The target is a cyanobacterial (Cyanophyceae) CCA-adding enzyme C-terminal domain-containing protein, possibly just one domain of it.

Target sequence: MQLPDESLTRLRHLDTRNQVIQSRLPQCQSPSQIVQLLQNEDLYTLILVGVQSARNVRKSIWNYITKLSKIQSPINGNDLKKMGYKPGPQFKQILDRLLAATLDGEITTRPTAEAFLAEKFPVN

Starting minibinder sequence: PSVAERRQMASDELQQKHLEIDRQFSDKVDNEDLTPKQLEALYNEKMAQLDQAAKEVIAKYGEQFRPDLIEILNAFRAFLKGVFEQELAELQ

All the structures and binding outcomes here are computed predictions, not measurements.

Is Q15D/A78M an upgrade on the starting binder?

Prediction: No, a large downgrade. In the starting design, Q15 on the binder's first helix rests against target L43, and A78 on its third helix meets target V51. The mutant cannot be placed reliably on the target. A charge beside leucine or extra bulk beside valine could be responsible, but the two effects cannot be separated.

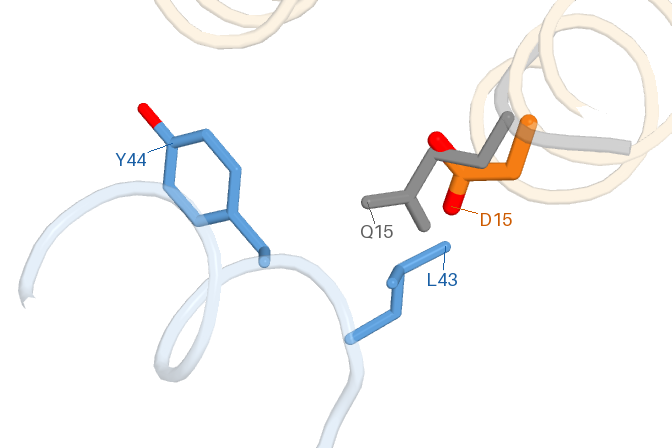
Q15D, overlaid on the earlier design's pose near target L43 and Y44, with the old side chain gray, the new one orange and target residues blue. Dashes in these pictures mark polar contacts in a single prediction; a bond that most other predictions lack is treated as absent in the text.

What happens to binding if we go with L19M/F79Q?

Prediction: It gets much weaker. Binder L19 touches target L43, while F79, on the third helix, nestles among target I47, G50, V51, R58, I61 and W62. The new design has no dependable bound arrangement. A polar amide seems a poor replacement for a ring in that largely nonpolar pocket, though L19M may contribute too.

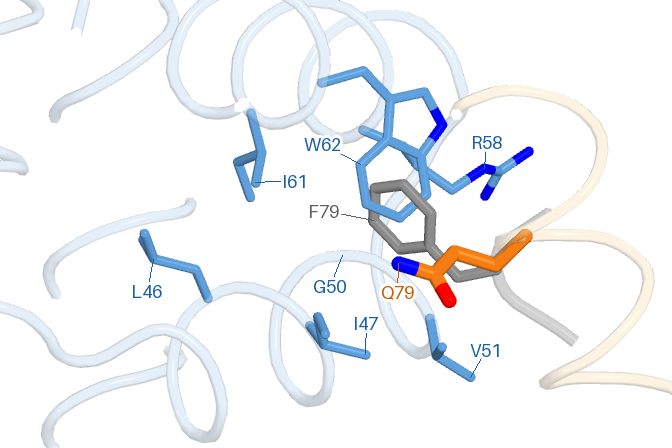
F79Q with target residues including I47, V51, R58 and W62.

Does L19F/A75L hurt the binder's binding?

Prediction: Yes, it hurts a great deal. Binder L19 sits against target L43, and A75, on the third helix, only grazes target Y44, I47, L48 and V51. Both mutations add hydrophobic bulk, yet the position of the binder becomes uncertain. Either could be at fault.

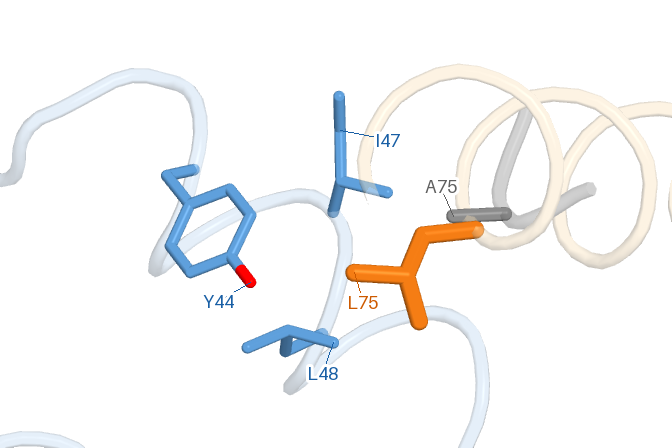
A75L beside target Y44, I47 and L48.

If we swap in F79L, does the binder hold onto the target any differently?

Prediction: Yes, it loses much of its hold, and no trustworthy complex emerges. Leucine keeps the position hydrophobic but is smaller than phenylalanine and lacks its flat face. The starting interface probably leans heavily on that ring's reach from target I47 and V51 across to W62.

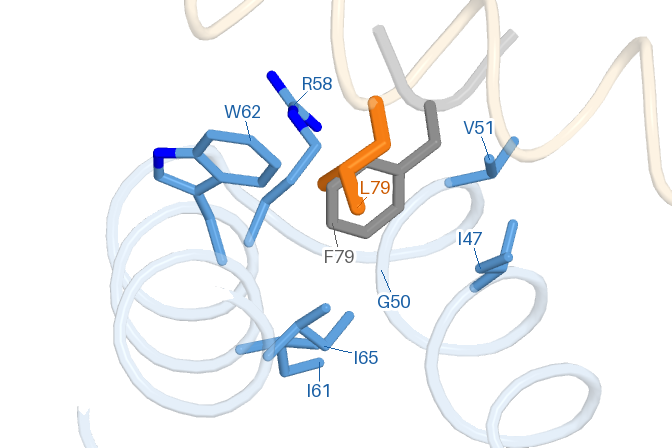
F79L among target residues including I47, V51, I61 and W62.

Is Q15F an upgrade?

Prediction: No, a steep downgrade. An aromatic ring might look like a natural partner for target L43, which the binder's Q15 touches, but the mutant finds no convincing way to dock. The site may suit a slimmer side chain with a polar tip.

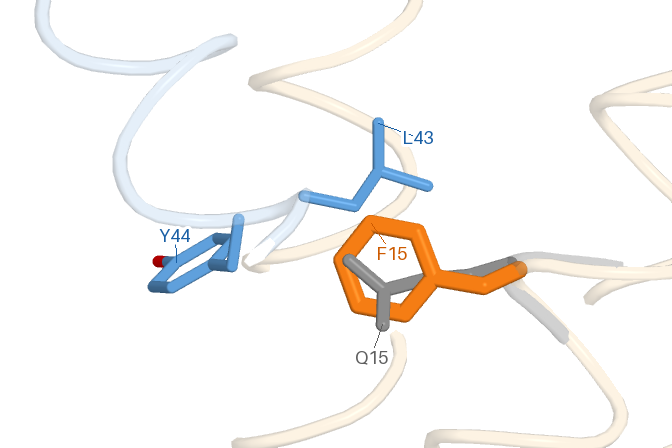
Q15F, overlaid on the earlier design's pose near target L43 and Y44.

What happens to binding if we go with F79K?

Prediction: It weakens sharply, leaving the bound arrangement in doubt. Lysine would bring a positive charge into the pocket where the binder's F79 meets target I47, V51 and W62. Burying a charge is costly, and the target's R58 may repel it as well.

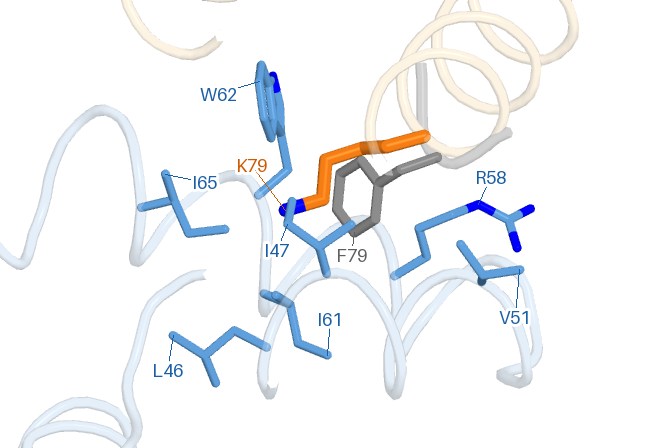
F79K, overlaid on the earlier design's pose among target residues including I47, R58 and W62.

Does F79M hurt binding?

Prediction: Yes, badly, and again the binder has no reliable placement. Methionine is nonpolar and flexible, but it cannot reproduce the broad, rigid surface that F79 offers the target pocket. On the starting binder, hydrophobic character alone appears insufficient here.

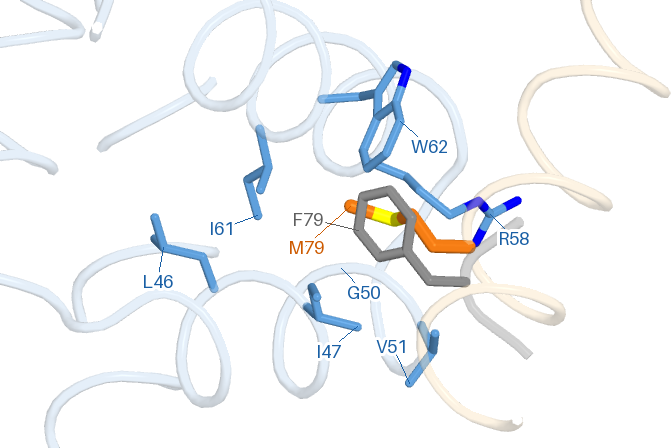
F79M with target residues including I47, V51, R58 and W62.

If we swap in H18L, does the binder hold on any differently?

Prediction: Yes, it loses hold, though less drastically than the earlier designs. H18, on the binder's first helix, has no consistent contact with the target, yet the leucine version cannot be docked with confidence. The contacts do not explain the loss.

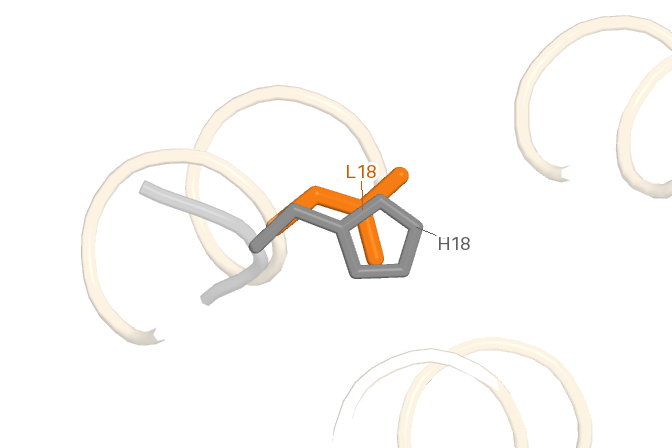
H18L, with no target residue close enough to be drawn.

Is S2I an upgrade?

Prediction: Yes, an upgrade. Position 2 lies at the beginning of the binder's first helix, and neither serine nor isoleucine makes a lasting contact with the target, so the interface offers no explanation. S2I is kept, and this becomes the working design, on which the next mutations are made and judged.

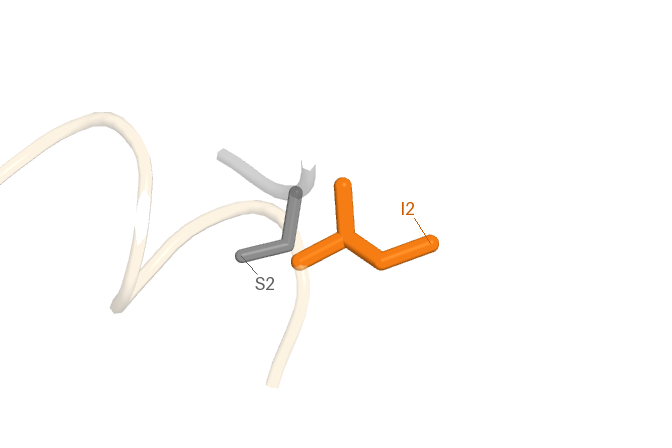
S2I, with no target residue near enough to appear.

What happens to binding if we go with A75V?

Prediction: It gets far weaker. Where the binder's alanine only brushes the target, valine presses against Y44, I47 and L48, and binder Q86 gains a contact with target K59. These additions do not account for the decline, and they show that more contact need not mean a better design. Valine's branching near the backbone may sit awkwardly in the helix.

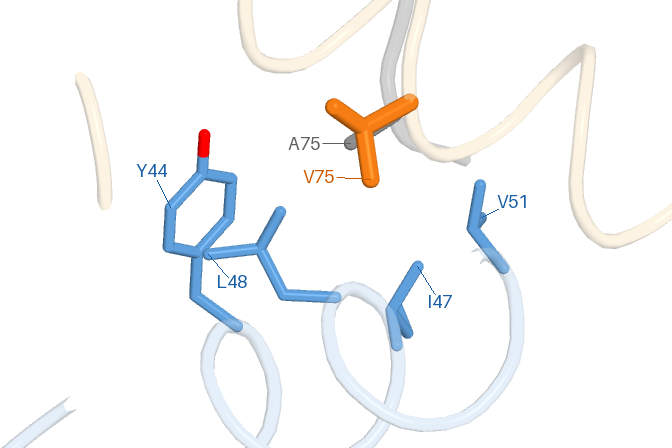
A75V next to target Y44, I47, L48 and V51.

Does R77K/G82A hurt binding?

Prediction: Yes, severely. Both positions are on the binder's third helix, where R77 has no regular target partner and G82 just skims target R58. The mutations look mild, one preserving a charge and the other adding a methyl group, but together they leave the docking unresolved. This design alone cannot show which matters.

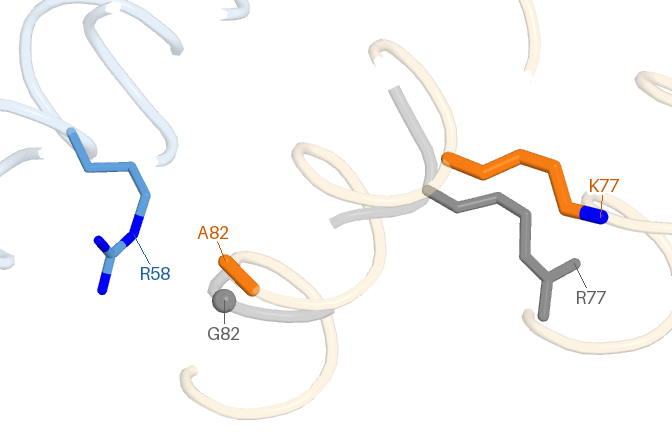
G82A and R77K, shown with target R58.

If we swap in G82A by itself, does the binder hold on any differently?

Prediction: Yes, its hold is much poorer, with no credible bound pose. G82A is therefore enough to cause a large loss without R77K. Alanine normally suits a helix better than glycine, so the difficulty may lie in fitting a methyl group beside target R58 as this version of the binder sits.

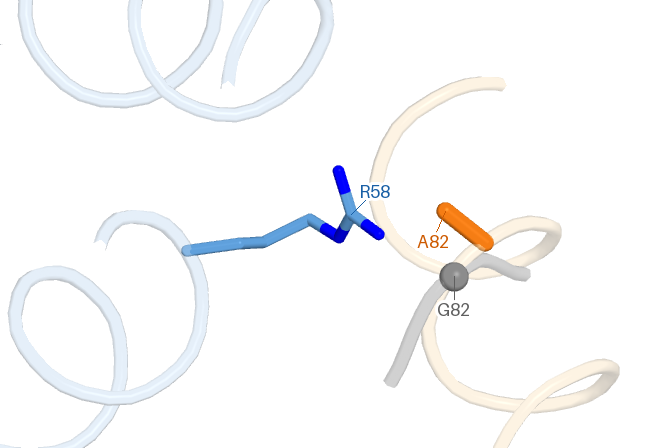
G82A beside target R58.

Is A75I an upgrade?

Prediction: No, a major downgrade. The binder's light touch on target Y44, I47, L48 and V51 gives way to an uncertain complex. Isoleucine, like valine, branches close to the backbone, and such a shape may fit poorly at this spot despite the hydrophobic neighbors.

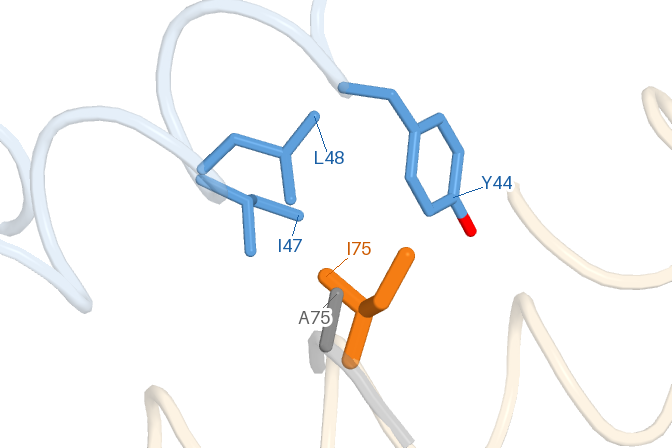
A75I near target Y44, I47 and L48.

What happens to binding if we go with D22L/G82A?

Prediction: It improves greatly. In the working design, D22 on the first helix only brushes target W62 and T66, whereas leucine lies firmly against W62. Binder A82 now rests on target R58. The first helix also gains other contacts: L19 reaches target I65, R23 hydrogen bonds to the I65 backbone, and Q15 trades its contact with target L43 for a hydrogen bond to the Y44 backbone.

Replacing a carboxylate with a nonpolar side chain beside tryptophan plausibly helps this helix settle onto the target. Since G82A alone is harmful, D22L is what turns the result around, but without a design carrying D22L alone, we cannot tell whether A82 now helps or is merely tolerated. Both mutations join S2I in the working design.

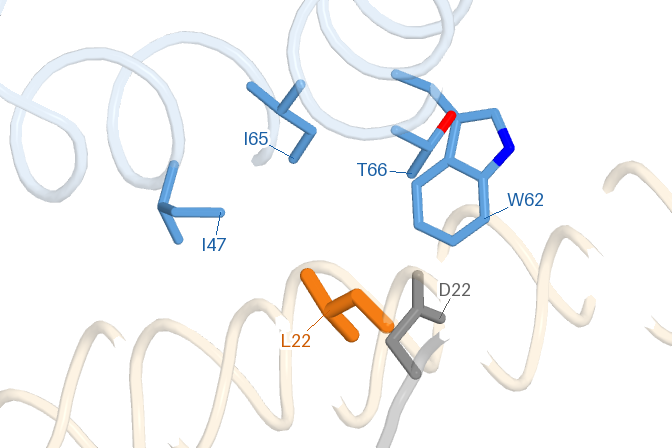
D22L with target I47, W62, I65 and T66.

Does E71D/F79L hurt binding?

Prediction: No, binding is essentially unchanged. Binder residue 71, on the third helix, grazes target Y44 as either acid. L79 keeps the phenylalanine's contacts with target I47, G50, V51, R58 and W62 but loses I61 and I65, while binder D27 gains a salt bridge to target K67. F79L is very costly in the starting binder, so the better-seated first helix may now make the ring less critical, although E71D could also play a part. The working design stays as it is.

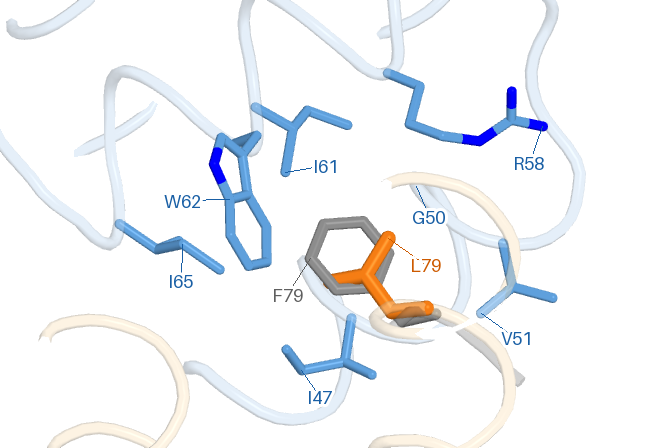
F79L among target residues including I47, R58, I61, W62 and I65.

If we swap in F79Y/E90Q, does the binder hold on any differently?

Prediction: Not really; it holds about as before. Tyrosine keeps the ring's contacts, apart from target I65, and adds hydrogen bonds to the backbone of target R58 and W62. Near the end of the third helix, E90Q reduces a salt bridge with target K59 to a faint touch, while binder D27 pairs with target K67. Gains and losses may cancel, or each may matter little. Neither mutation is kept.

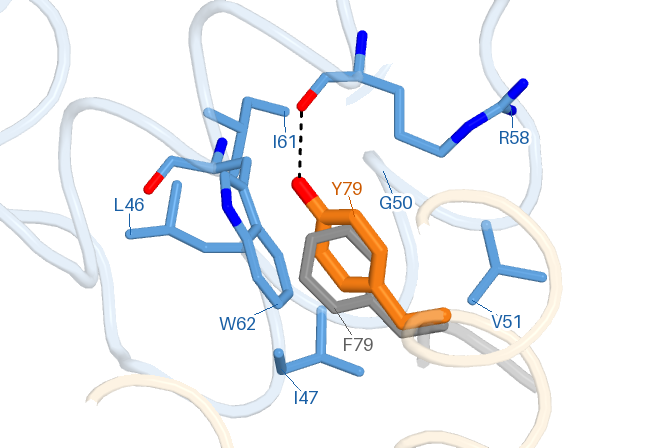
F79Y with target residues including I47, V51, R58 and W62.

Is A75E an upgrade?

Prediction: No, more of a sidegrade. The binder's A75 now leans on target Y44, and glutamate keeps that contact while also reaching L48. Its flexible stem may lie along these residues with the charge left in water. Position 75 can thus accept a larger side chain, though the earlier substitutions there precede D22L/G82A and are not directly comparable. The working design keeps alanine.

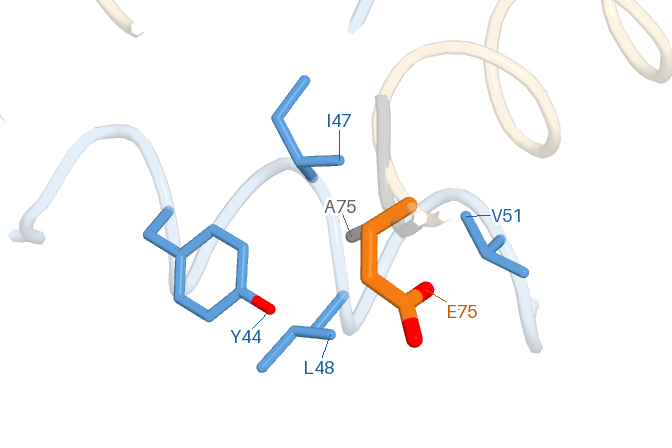
A75E beside target Y44, I47, L48 and V51.

What happens to binding if we go with R23A/F79H?

Prediction: It becomes much weaker, and the complex is no longer well defined. Binder R23 hydrogen bonds to target S69 and the I65 backbone, and lies against T66 and K70 despite sharing K70's positive charge. Alanine can supply none of those side-chain interactions. Histidine, meanwhile, puts a smaller, more polar ring into the pocket that F79 fills. Either mutation, or both, could explain the loss.

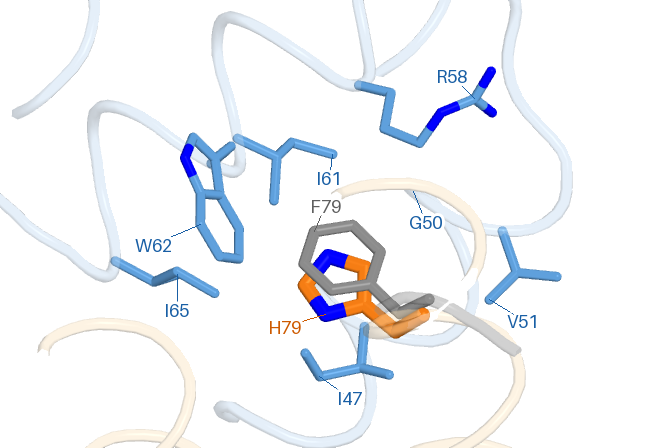
F79H, overlaid on the earlier design's pose among target residues including I47, V51, R58 and W62.

The best design overall is S2I/D22L/G82A, which is predicted to bind far better than the starting binder and has a confidently modelled interface.

Final sequence: PIVAERRQMASDELQQKHLEILRQFSDKVDNEDLTPKQLEALYNEKMAQLDQAAKEVIAKYGEQFRPDLIEILNAFRAFLKAVFEQELAELQ

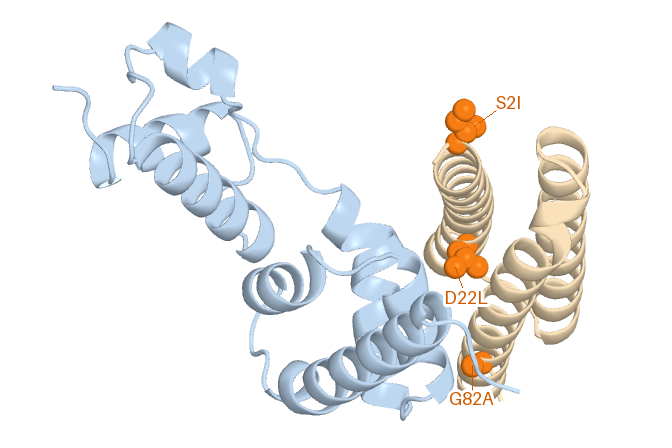
The whole final complex, with the target pale blue, the binder pale orange and the side chains that differ from the start as orange spheres.

What does this target want from a binder?

The predictions favor nonpolar coverage of the target's helical surface around I47, V51 and W62. Binder position 79 is central, and phenylalanine is the best-supported choice. Tyrosine and leucine are tolerated in the improved binder, each alongside another mutation. The clearest gain comes with leucine at 22 against target W62, paired with alanine at 82 against R58. Binder L19, F25, I72, F76, A78 and V83 complete the hydrophobic face, though their individual contributions are untested.

Around that core, the favored design uses polar side chains. Binder Q15 and R23 hydrogen bond to the target backbone at Y44 and I65, Q86 hydrogen bonds to target R58, and D30 and E90 form salt bridges with target K67 and K59, the latter apparently dispensable. Alanine suffices at 75, where glutamate is also accepted.

The predictions argue against lysine or methionine at 79, phenylalanine at 15, valine or isoleucine at 75, leucine at 18, and alanine at 82 without leucine at 22. Those losses all arise in the earlier, weaker-predicted binders, and a mutation's computed effect can change once the rest of the interface does.